# Fitting a minibinder to an SMI1 / KNR4 family protein

A surface that mixes carboxylates with nonpolar side chains poses a chemical problem. Covering the nonpolar groups is favorable, but stripping water from the charges beside them is costly. Our target, an SMI1 / KNR4 family protein from Gammaproteobacteria, presents just such a site.

Here is the target: MLDKTEISRSINRITSNEYYEGDFGDCVEDIDKILNDVDKSLWESIPKEYIEFLSQFGFGELDAAFYLDDGPIPYTTIFNREIDLYKGMYVFAGNSSDILYAFDSLNNWRVVTLGSEALEVTKVADSFEEFIVERLGYIEELAESRLDS

We start from this helical minibinder of 67 residues: MSEELREEFLAKGGSPIKAFRIERAARKAVENNDRDYLLFRVRDIMDPRLRELFDLEEFADLVLEGQ

The predicted pose of the binder on its target:
């Protein structure tokens, strides 16, 4: 379950920072649009907290270390080819070092990273809620460290 | 980004991930008619070597005039 007060506070701290250069904050208004690229058989299993986050807090660039896409994206849309290791992966975020964060729809929509040059899958969280809380906290720490430097 | 520009970008060492991010920035720039946003975001996405290989002003012109 999303802690909306803390999430909103973290986002405000990140986006109000002197060094903020992102464009985060547009919200998804049309849920059907974000589901359009997902196999219909999977629609009921998509994490509700992720959909809620996109519609209530938004998407976009928060930092060089993190951006959030405006919906789940089949990996083939990004790589323009089939990759057996990435079967069932829906990309939803990434960073400036070409690391993609994806949901693994074949393994309970857990959060993993996908590499681009070296094909690799690494688990980073059991859920979107666990992932986004950790990620926002990390981005806050980076923003604070820039102020102290 | 056009299919031709995407192919050129990849051939010069750009990544499919960066190509996708540039395409998204271009859609937002067209939606808002915001050339400065497009130039800033694309420069931020491209690494320094790729920035020198592409005419970003020409790219922005094509995106905003061709949409």
């Amino acid at each position: 379950m999303l802690d909306k007060t803390e999430i909103s506070r973290s986002i405000n701290r990140i986006t109000s920072n002197e060094y903020y250069e992102g464009d985060f904050g547009d919200c998804v208004e049309d849920i059907d649009k974000i589901l359009n690229d997902v196999d219909k058989s999977l629609w009921e299993s998509i994490p509700k907290e992720y959909i809620e986050f996109l519609s209530q807090f938004g998407f976009g660039e928060l930092d060089a270390a993190f951006y959030l896409d405006d919906g789940p994206i089949p990996y083939t849309t990004i790589f323009n080819r089939e990759i057996d290791l990435y079967k069932g992966m829906y990309v939803f975020a990434g960073n400036s070092s070409d690391i993609l964060y994806a949901f693994d729809s074949l393994n309970n929509w857990r959060v993993v990273t996908l590499g681009s040059e070296a094909l690799e899958v690494t688990k980073v969280a059991d859920s979107f809620e666990e992932f986004i809380v950790e990620r926002l906290g990390y981005i806050e720490e980076l923003a604070e460290s820039r102020l102290d430097s | 980004m056009s299919e031709e520009l995407r192919e050129e970008f990849l051939a010069k060492g750009g990544s499919p991930i960066k190509a996708f991010r540039i395409e998204r920035a271009a859609r937002k720039a067209v939606e808002n008619n915001d050339r400065d946003y497009l130039l800033f975001r694309v420069r931020d996405i491209m690494d320094p070597r790729l920035r020198e290989l592409f005419d970003l002003e020409e790219f922005a012109d094509l995106v905003l005039e061709g949409q």

All structures and outcomes here are computed predictions; none comes from an assay. The binder meets the target mainly through its second and third helices. We compare each mutant with the best design so far, which we call the template.

## R to F at position 6, P to I at position 16, I to Y at position 17

Together, these substitutions are predicted to be severely damaging. In the template, R6 on helix 1 only grazes the target. On helix 2, P16 rests against target F79, and I17 against target D98, L100 and S116. The mutant cannot be placed reliably, so we have no new contacts to interpret and cannot blame any one change. We keep the starting design.

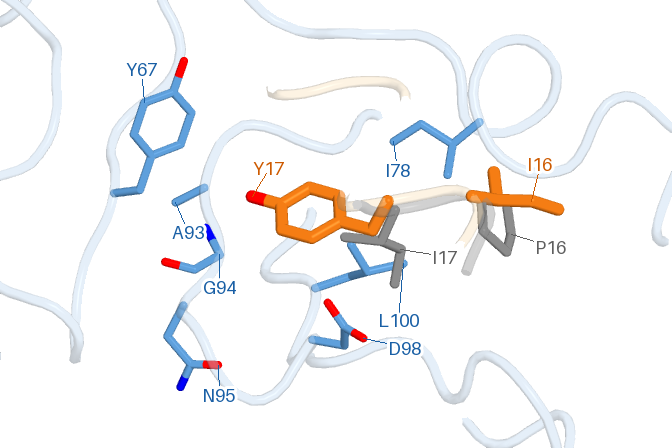
I to Y at position 17 and P to I at position 16, with old side chains gray, new ones orange, and target residues, including I78, D98 and L100, blue. In every panel, a dashed line is a polar contact in that particular model; a bond that most other predictions lack is treated as absent in the text.

## D to R at position 44

This charge reversal on helix 3 is predicted to be tolerated, with essentially no change in affinity. Binder D44 sits near the like charges of target E21 and E61. Arginine forms salt bridges with both, and binder R41 gains one with E61. The chemistry looks more favorable, so the contacts do not explain the flat result. The template stays.

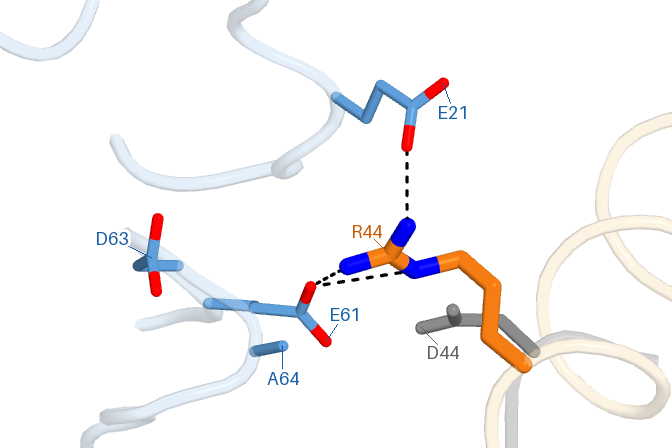
D to R at position 44, beside target E21 and E61.

## I to V at position 17, K to R at position 28, D to R at position 44

With these three substitutions, predicted affinity rises. The smaller V17 keeps target D98 and L100 but lets go of S116. Further along helix 2, R28 preserves the salt bridges to target D23 and D26, though not the lysine's hydrogen bond to the D23 backbone. R44 again pairs with target E21 and E61. Meanwhile, binder R41 trades packing against E61 for a salt bridge, and binder R24 loses target D69.

R44 alone makes little difference, which suggests that the other changes, or the combination, matter. All three go into the new template.

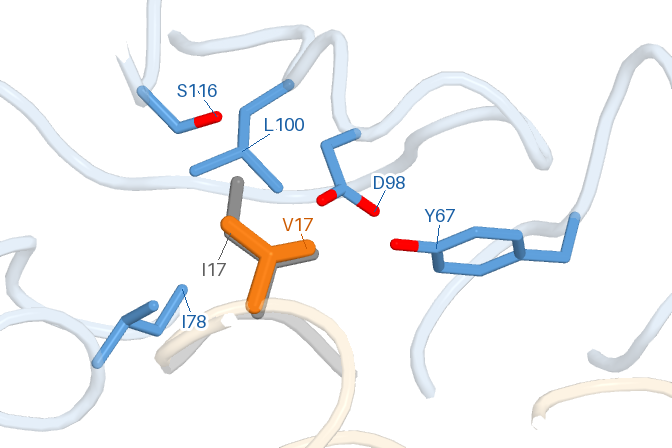
I to V at position 17, near target D98, L100 and S116.

## R to E at position 24

Predicted affinity falls sharply with glutamate here. On helix 2, the template's R24 forms a salt bridge with target D70, whereas E24 puts a negative charge beside both D69 and D70. Binder R21 also loses its bridge to target E61, and binder R41 its hydrogen bond to the target E21 backbone. Repulsion from the acidic loop is the likely cause, and we retain R24.

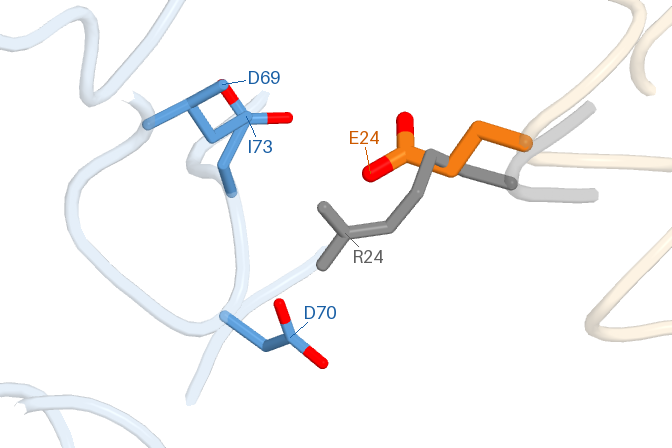
R to E at position 24, with target D69, D70 and I73.

## V to R at position 17, F to K at position 20, L to D at position 56

This mutant is a far poorer predicted binder. The binder shifts, and R17 leaves the valine's site to lie against target Y67, I73, I78 and V91, pairing with D69. On helix 2, K20 exchanges the phenylalanine's packing against target I73 and I78 for a salt bridge to D70. Position 56, on helix 5, has no consistent target contact either way.

Binder R24 changes partners, and binder S15 loses its hydrogen bond to target D98. The new salt bridges apparently cannot make up for the disruption, but we cannot yet divide the blame. None of these changes is kept.

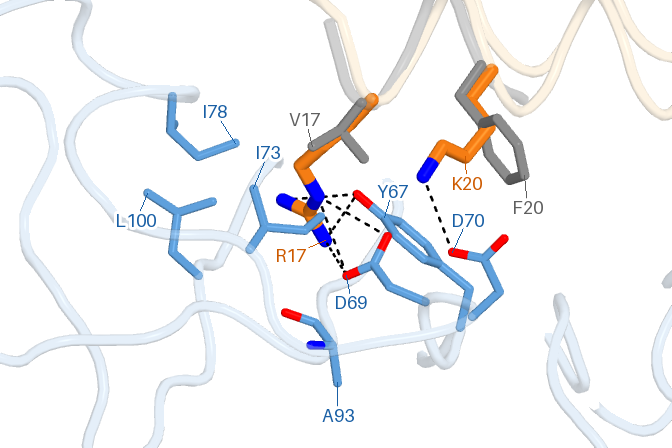
V to R at position 17 and F to K at position 20, with the old binder overlaid on the new pose, near target Y67, D69, D70 and I73.

## F to D at position 20, Y to H at position 37, R to Y at position 44

This combination is expected to reduce affinity greatly. It alters three sets of contacts: F20 against target I73 and I78, Y37 on helix 3 hydrogen bonding to target D23, and R44 pairing with target E21 and E61. No trustworthy bound arrangement emerges, so the cause stays unresolved and the template stands.

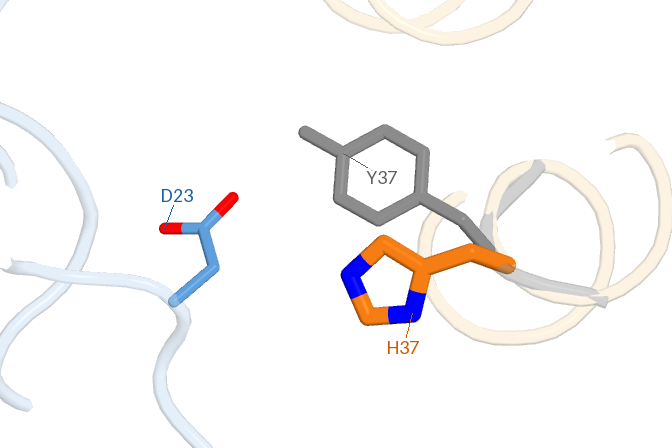
Y to H at position 37 beside target D23, with the mutant overlaid on the template's pose.

## V to R at position 17

On its own, arginine at 17 is predicted to be highly damaging. V17 packs against target D98 and L100, and we might imagine arginine pairing with that aspartate. Yet the mutant has no dependable placement. A long, charged side chain may simply not fit where a compact one sits. We keep valine.

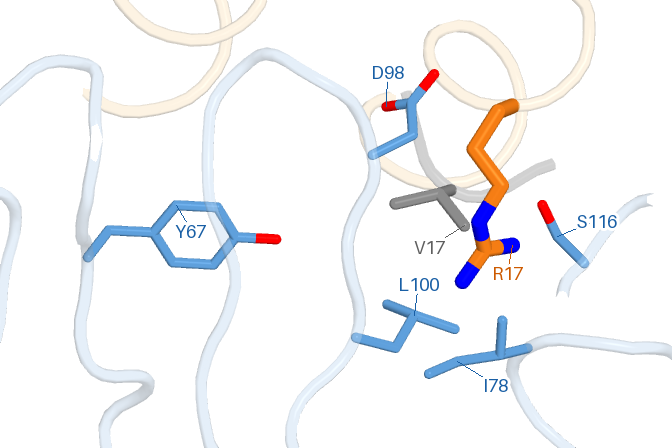
V to R at position 17, with target D98, L100 and S116.

## F to K at position 20

Lysine at 20, also taken alone, makes a much poorer predicted binder. The template's ring covers target I73 and I78, nonpolar side chains that offer nothing to a charged amine. Losing that cover is a plausible explanation, although the mutant's position is too uncertain for us to read contacts. F20 remains.

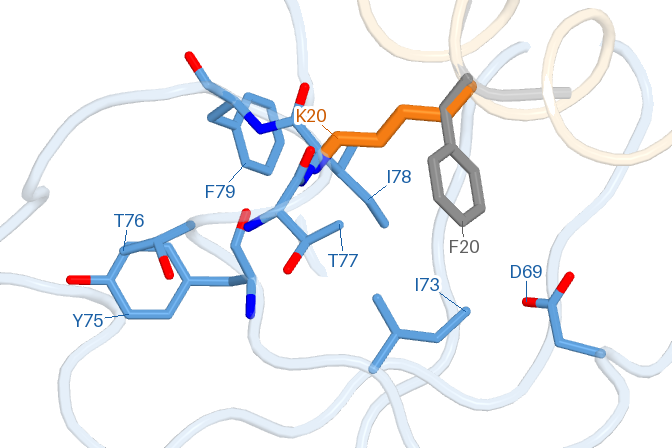
F to K at position 20 near target I73 and I78, with the mutant overlaid on the template's pose.

## R to W at position 21

Tryptophan at this helix 2 position is predicted to be strongly advantageous. R21 forms a salt bridge with target E61 and leans on Y67. W21 gives up the bridge, keeps Y67, and adds target D69, I73 and the strand residues V91, A93 and L100. Its broad indole ring probably buries a largely nonpolar patch that arginine leaves underused.

The binder shifts as well. Its R24 regains the salt bridge to target D69 and packs against I73, while its R28 and Y37 lose their hold on target D23. We carry W21 forward in the new template.

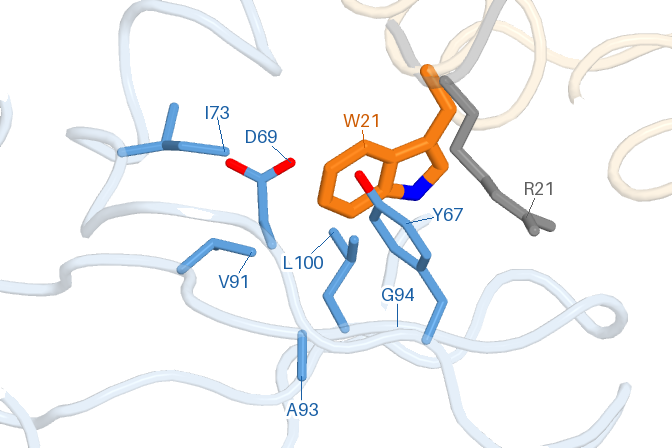
R to W at position 21, among target Y67, I73, V91, A93 and L100.

## R to D at position 41

With aspartate here on helix 3, predicted affinity falls steeply. R41 lies against target Y67; D41 loses that contact and sits near the like charge of target D23. Binder R44 picks up Y67 but loses its salt bridge to target E21. Lost packing and repulsion probably both contribute, and R41 stays.

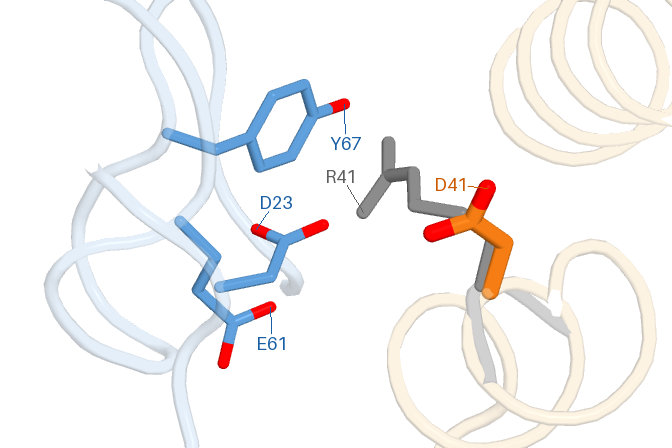
R to D at position 41, with target D23, E61 and Y67.

## V to F at position 17

Phenylalanine at 17 is expected to reduce affinity substantially. It keeps the valine's partners, target D98 and L100, and adds I78, F79 and S116. Those contacts alone do not explain the loss. Perhaps the ring is too bulky to settle comfortably, since touching more residues need not mean fitting better. The template is unchanged.

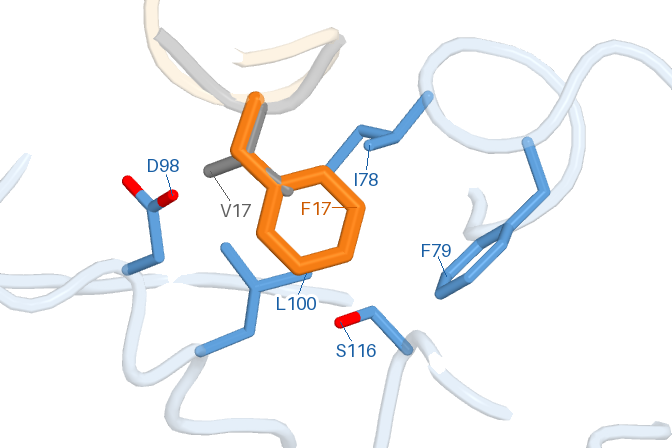
V to F at position 17, among target I78, F79, D98, L100 and S116.

## F to R at position 40

This substitution on helix 3 is predicted to be very damaging. F40 lies against the target loop at G22 and D23, whereas arginine merely brushes E21. Binder R28 and Y37 recover contacts with target D23, but W21 loses target I73 and V91. The ring at 40 may therefore help hold the binder at an angle that seats the tryptophan. We retain it.

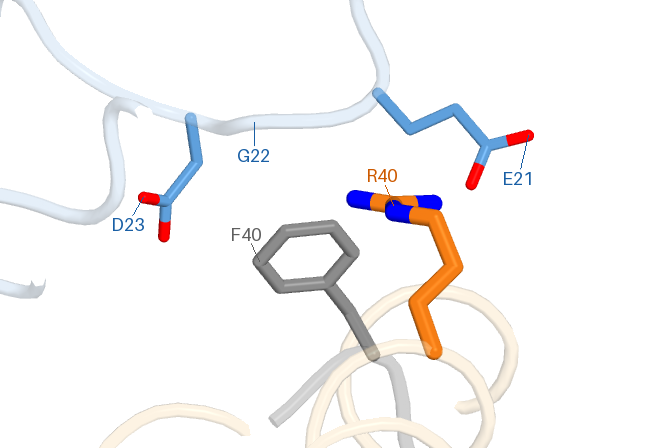
F to R at position 40, beside target E21, G22 and D23.

## V to Y at position 17, R to W at position 24, F to L at position 40

Here we get a far poorer predicted binder. In a shifted pose, Y17 hydrogen bonds to target D69 and the G94 backbone. W24 contacts target F59 and D70 but lacks the arginine's salt bridges to D69 and D70, and L40 has no lasting contact. Binder W21 also loses target I73, V91 and L100. That unseating may be the main cost, though we cannot assign it to one substitution. We keep none of them.

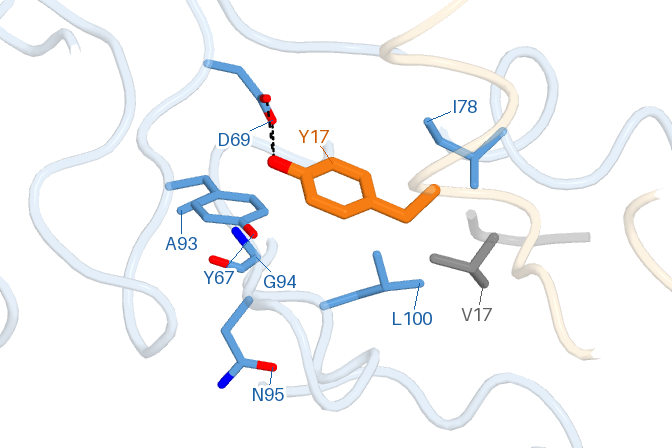
V to Y at position 17, with target D69, I78, G94 and L100.

## R to H at position 24, F to R at position 40, R to T at position 44

Predicted affinity falls a long way for this mutant. H24 hydrogen bonds to target D69 in place of the salt bridges to D69 and D70. R40 only skims target E21, and T44 gives up the bridges to target E21 and E61 for glancing contact with A64 and S96. Because R40 is already damaging alone, we cannot tell what the other changes cost. The template holds.

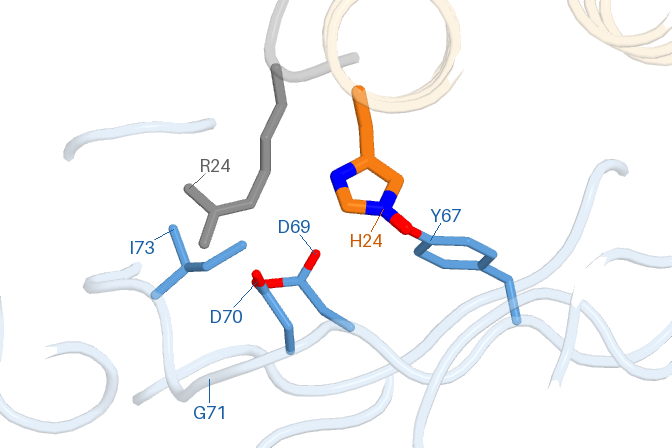
R to H at position 24, near target Y67, D69, D70 and I73.

## V to N at position 17

Asparagine at 17 is predicted to be strongly damaging. Like valine, it packs against target D98 and L100, and it adds hydrogen bonds to the D98 backbone and S116. The contacts show no obvious defect. One possibility is that these bonds fail to repay the cost of removing water from the amide. V17 stays.

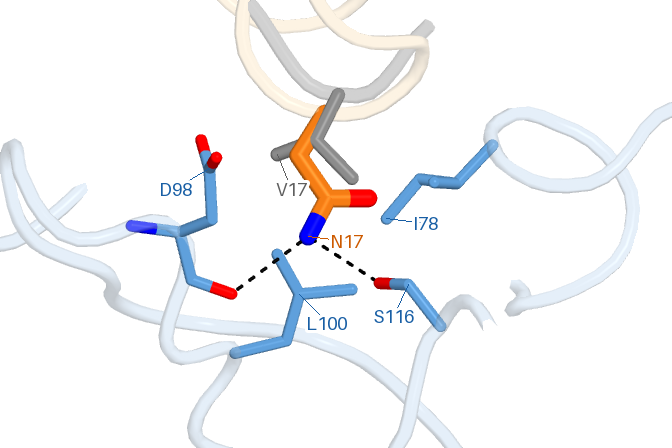
V to N at position 17, beside target D98, L100 and S116.

## F to Q at position 20

Glutamine at 20 is expected to reduce affinity sharply. F20 now covers target I73, T77 and I78, and without it the binder finds no convincing placement. Since neutral glutamine and charged lysine both fare badly, loss of the nonpolar ring is a likelier explanation than charge alone. We keep phenylalanine.

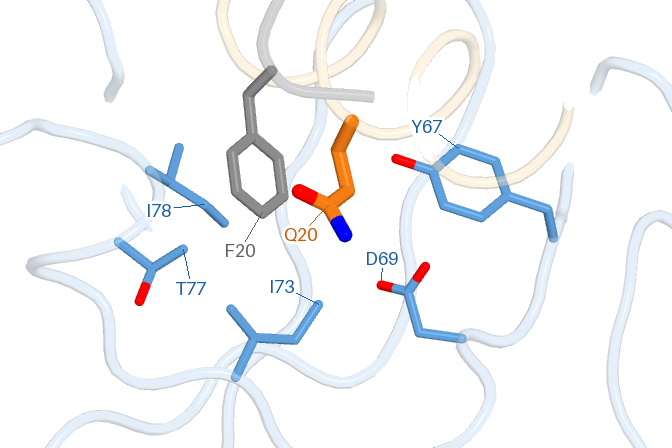
F to Q at position 20, with target I73, T77 and I78.

## R to F at position 28, F to R at position 40, R to H at position 44

These substitutions yield a much poorer predicted binder. F28 rests against target F59, as R28 does. H44 touches target E21 and E61, with a hydrogen bond to E61 replacing the salt bridges. R40 loses the ring's packing and scarcely reaches target D23. That change could account for the result by itself, so the effects at 28 and 44 remain open. The template is retained.

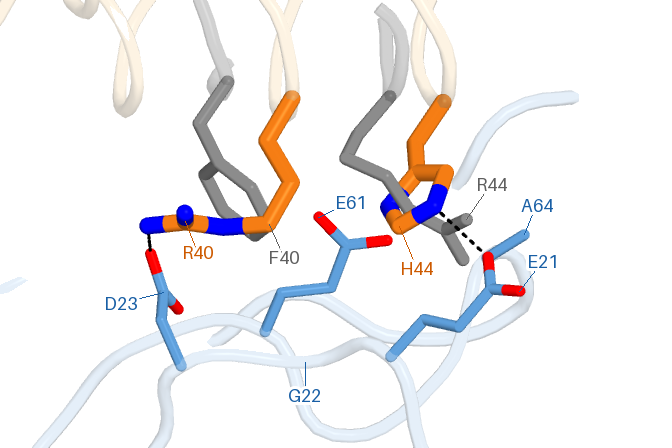
R to H at position 44 and F to R at position 40, near target E21, G22, D23 and E61.

## What this target wants from a binder

The best design combines I to V at position 17, R to W at position 21, K to R at position 28 and D to R at position 44. It is a far better predicted binder than the start, with a confidently modelled interface.

Its sequence is: MSEELREEFLAKGGSPVKAFWIERAARRAVENNDRDYLLFRVRRIMDPRLRELFDLEEFADLVLEGQ

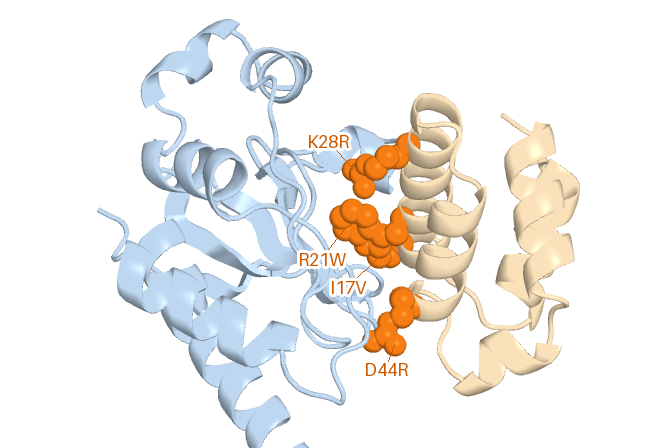
The final complex, with the target pale blue, the binder pale orange and the side chains that differ from the start as orange spheres.

The predictions favor a nonpolar center on binder helix 2. W21, the only single substitution to bring a large gain, reaches target Y67, I73, V91, A93 and L100. F20 covers target I73, T77 and I78. Position 17 appears to need a compact nonpolar side chain such as valine against target D98 and L100. On helix 3, the predictions favor the F40 ring against target G22 and D23.

Around this center, they favor binder R24 paired with target D69 and D70, and binder R41 against target Y67. Binder S15 and K18 engage target D98, but neither is varied here. Binder R28 and R44 also make contacts, though neither shows a benefit of its own.

The predictions argue against acids at binder positions 24 and 41, lysine or glutamine at 20, and aromatic or polar side chains at 17. They also warn against adding positive charge just because the target is acidic: arginine suits position 24, but at 17, 21 and 40 a well-fitted hydrophobic side chain gives the better predicted binder.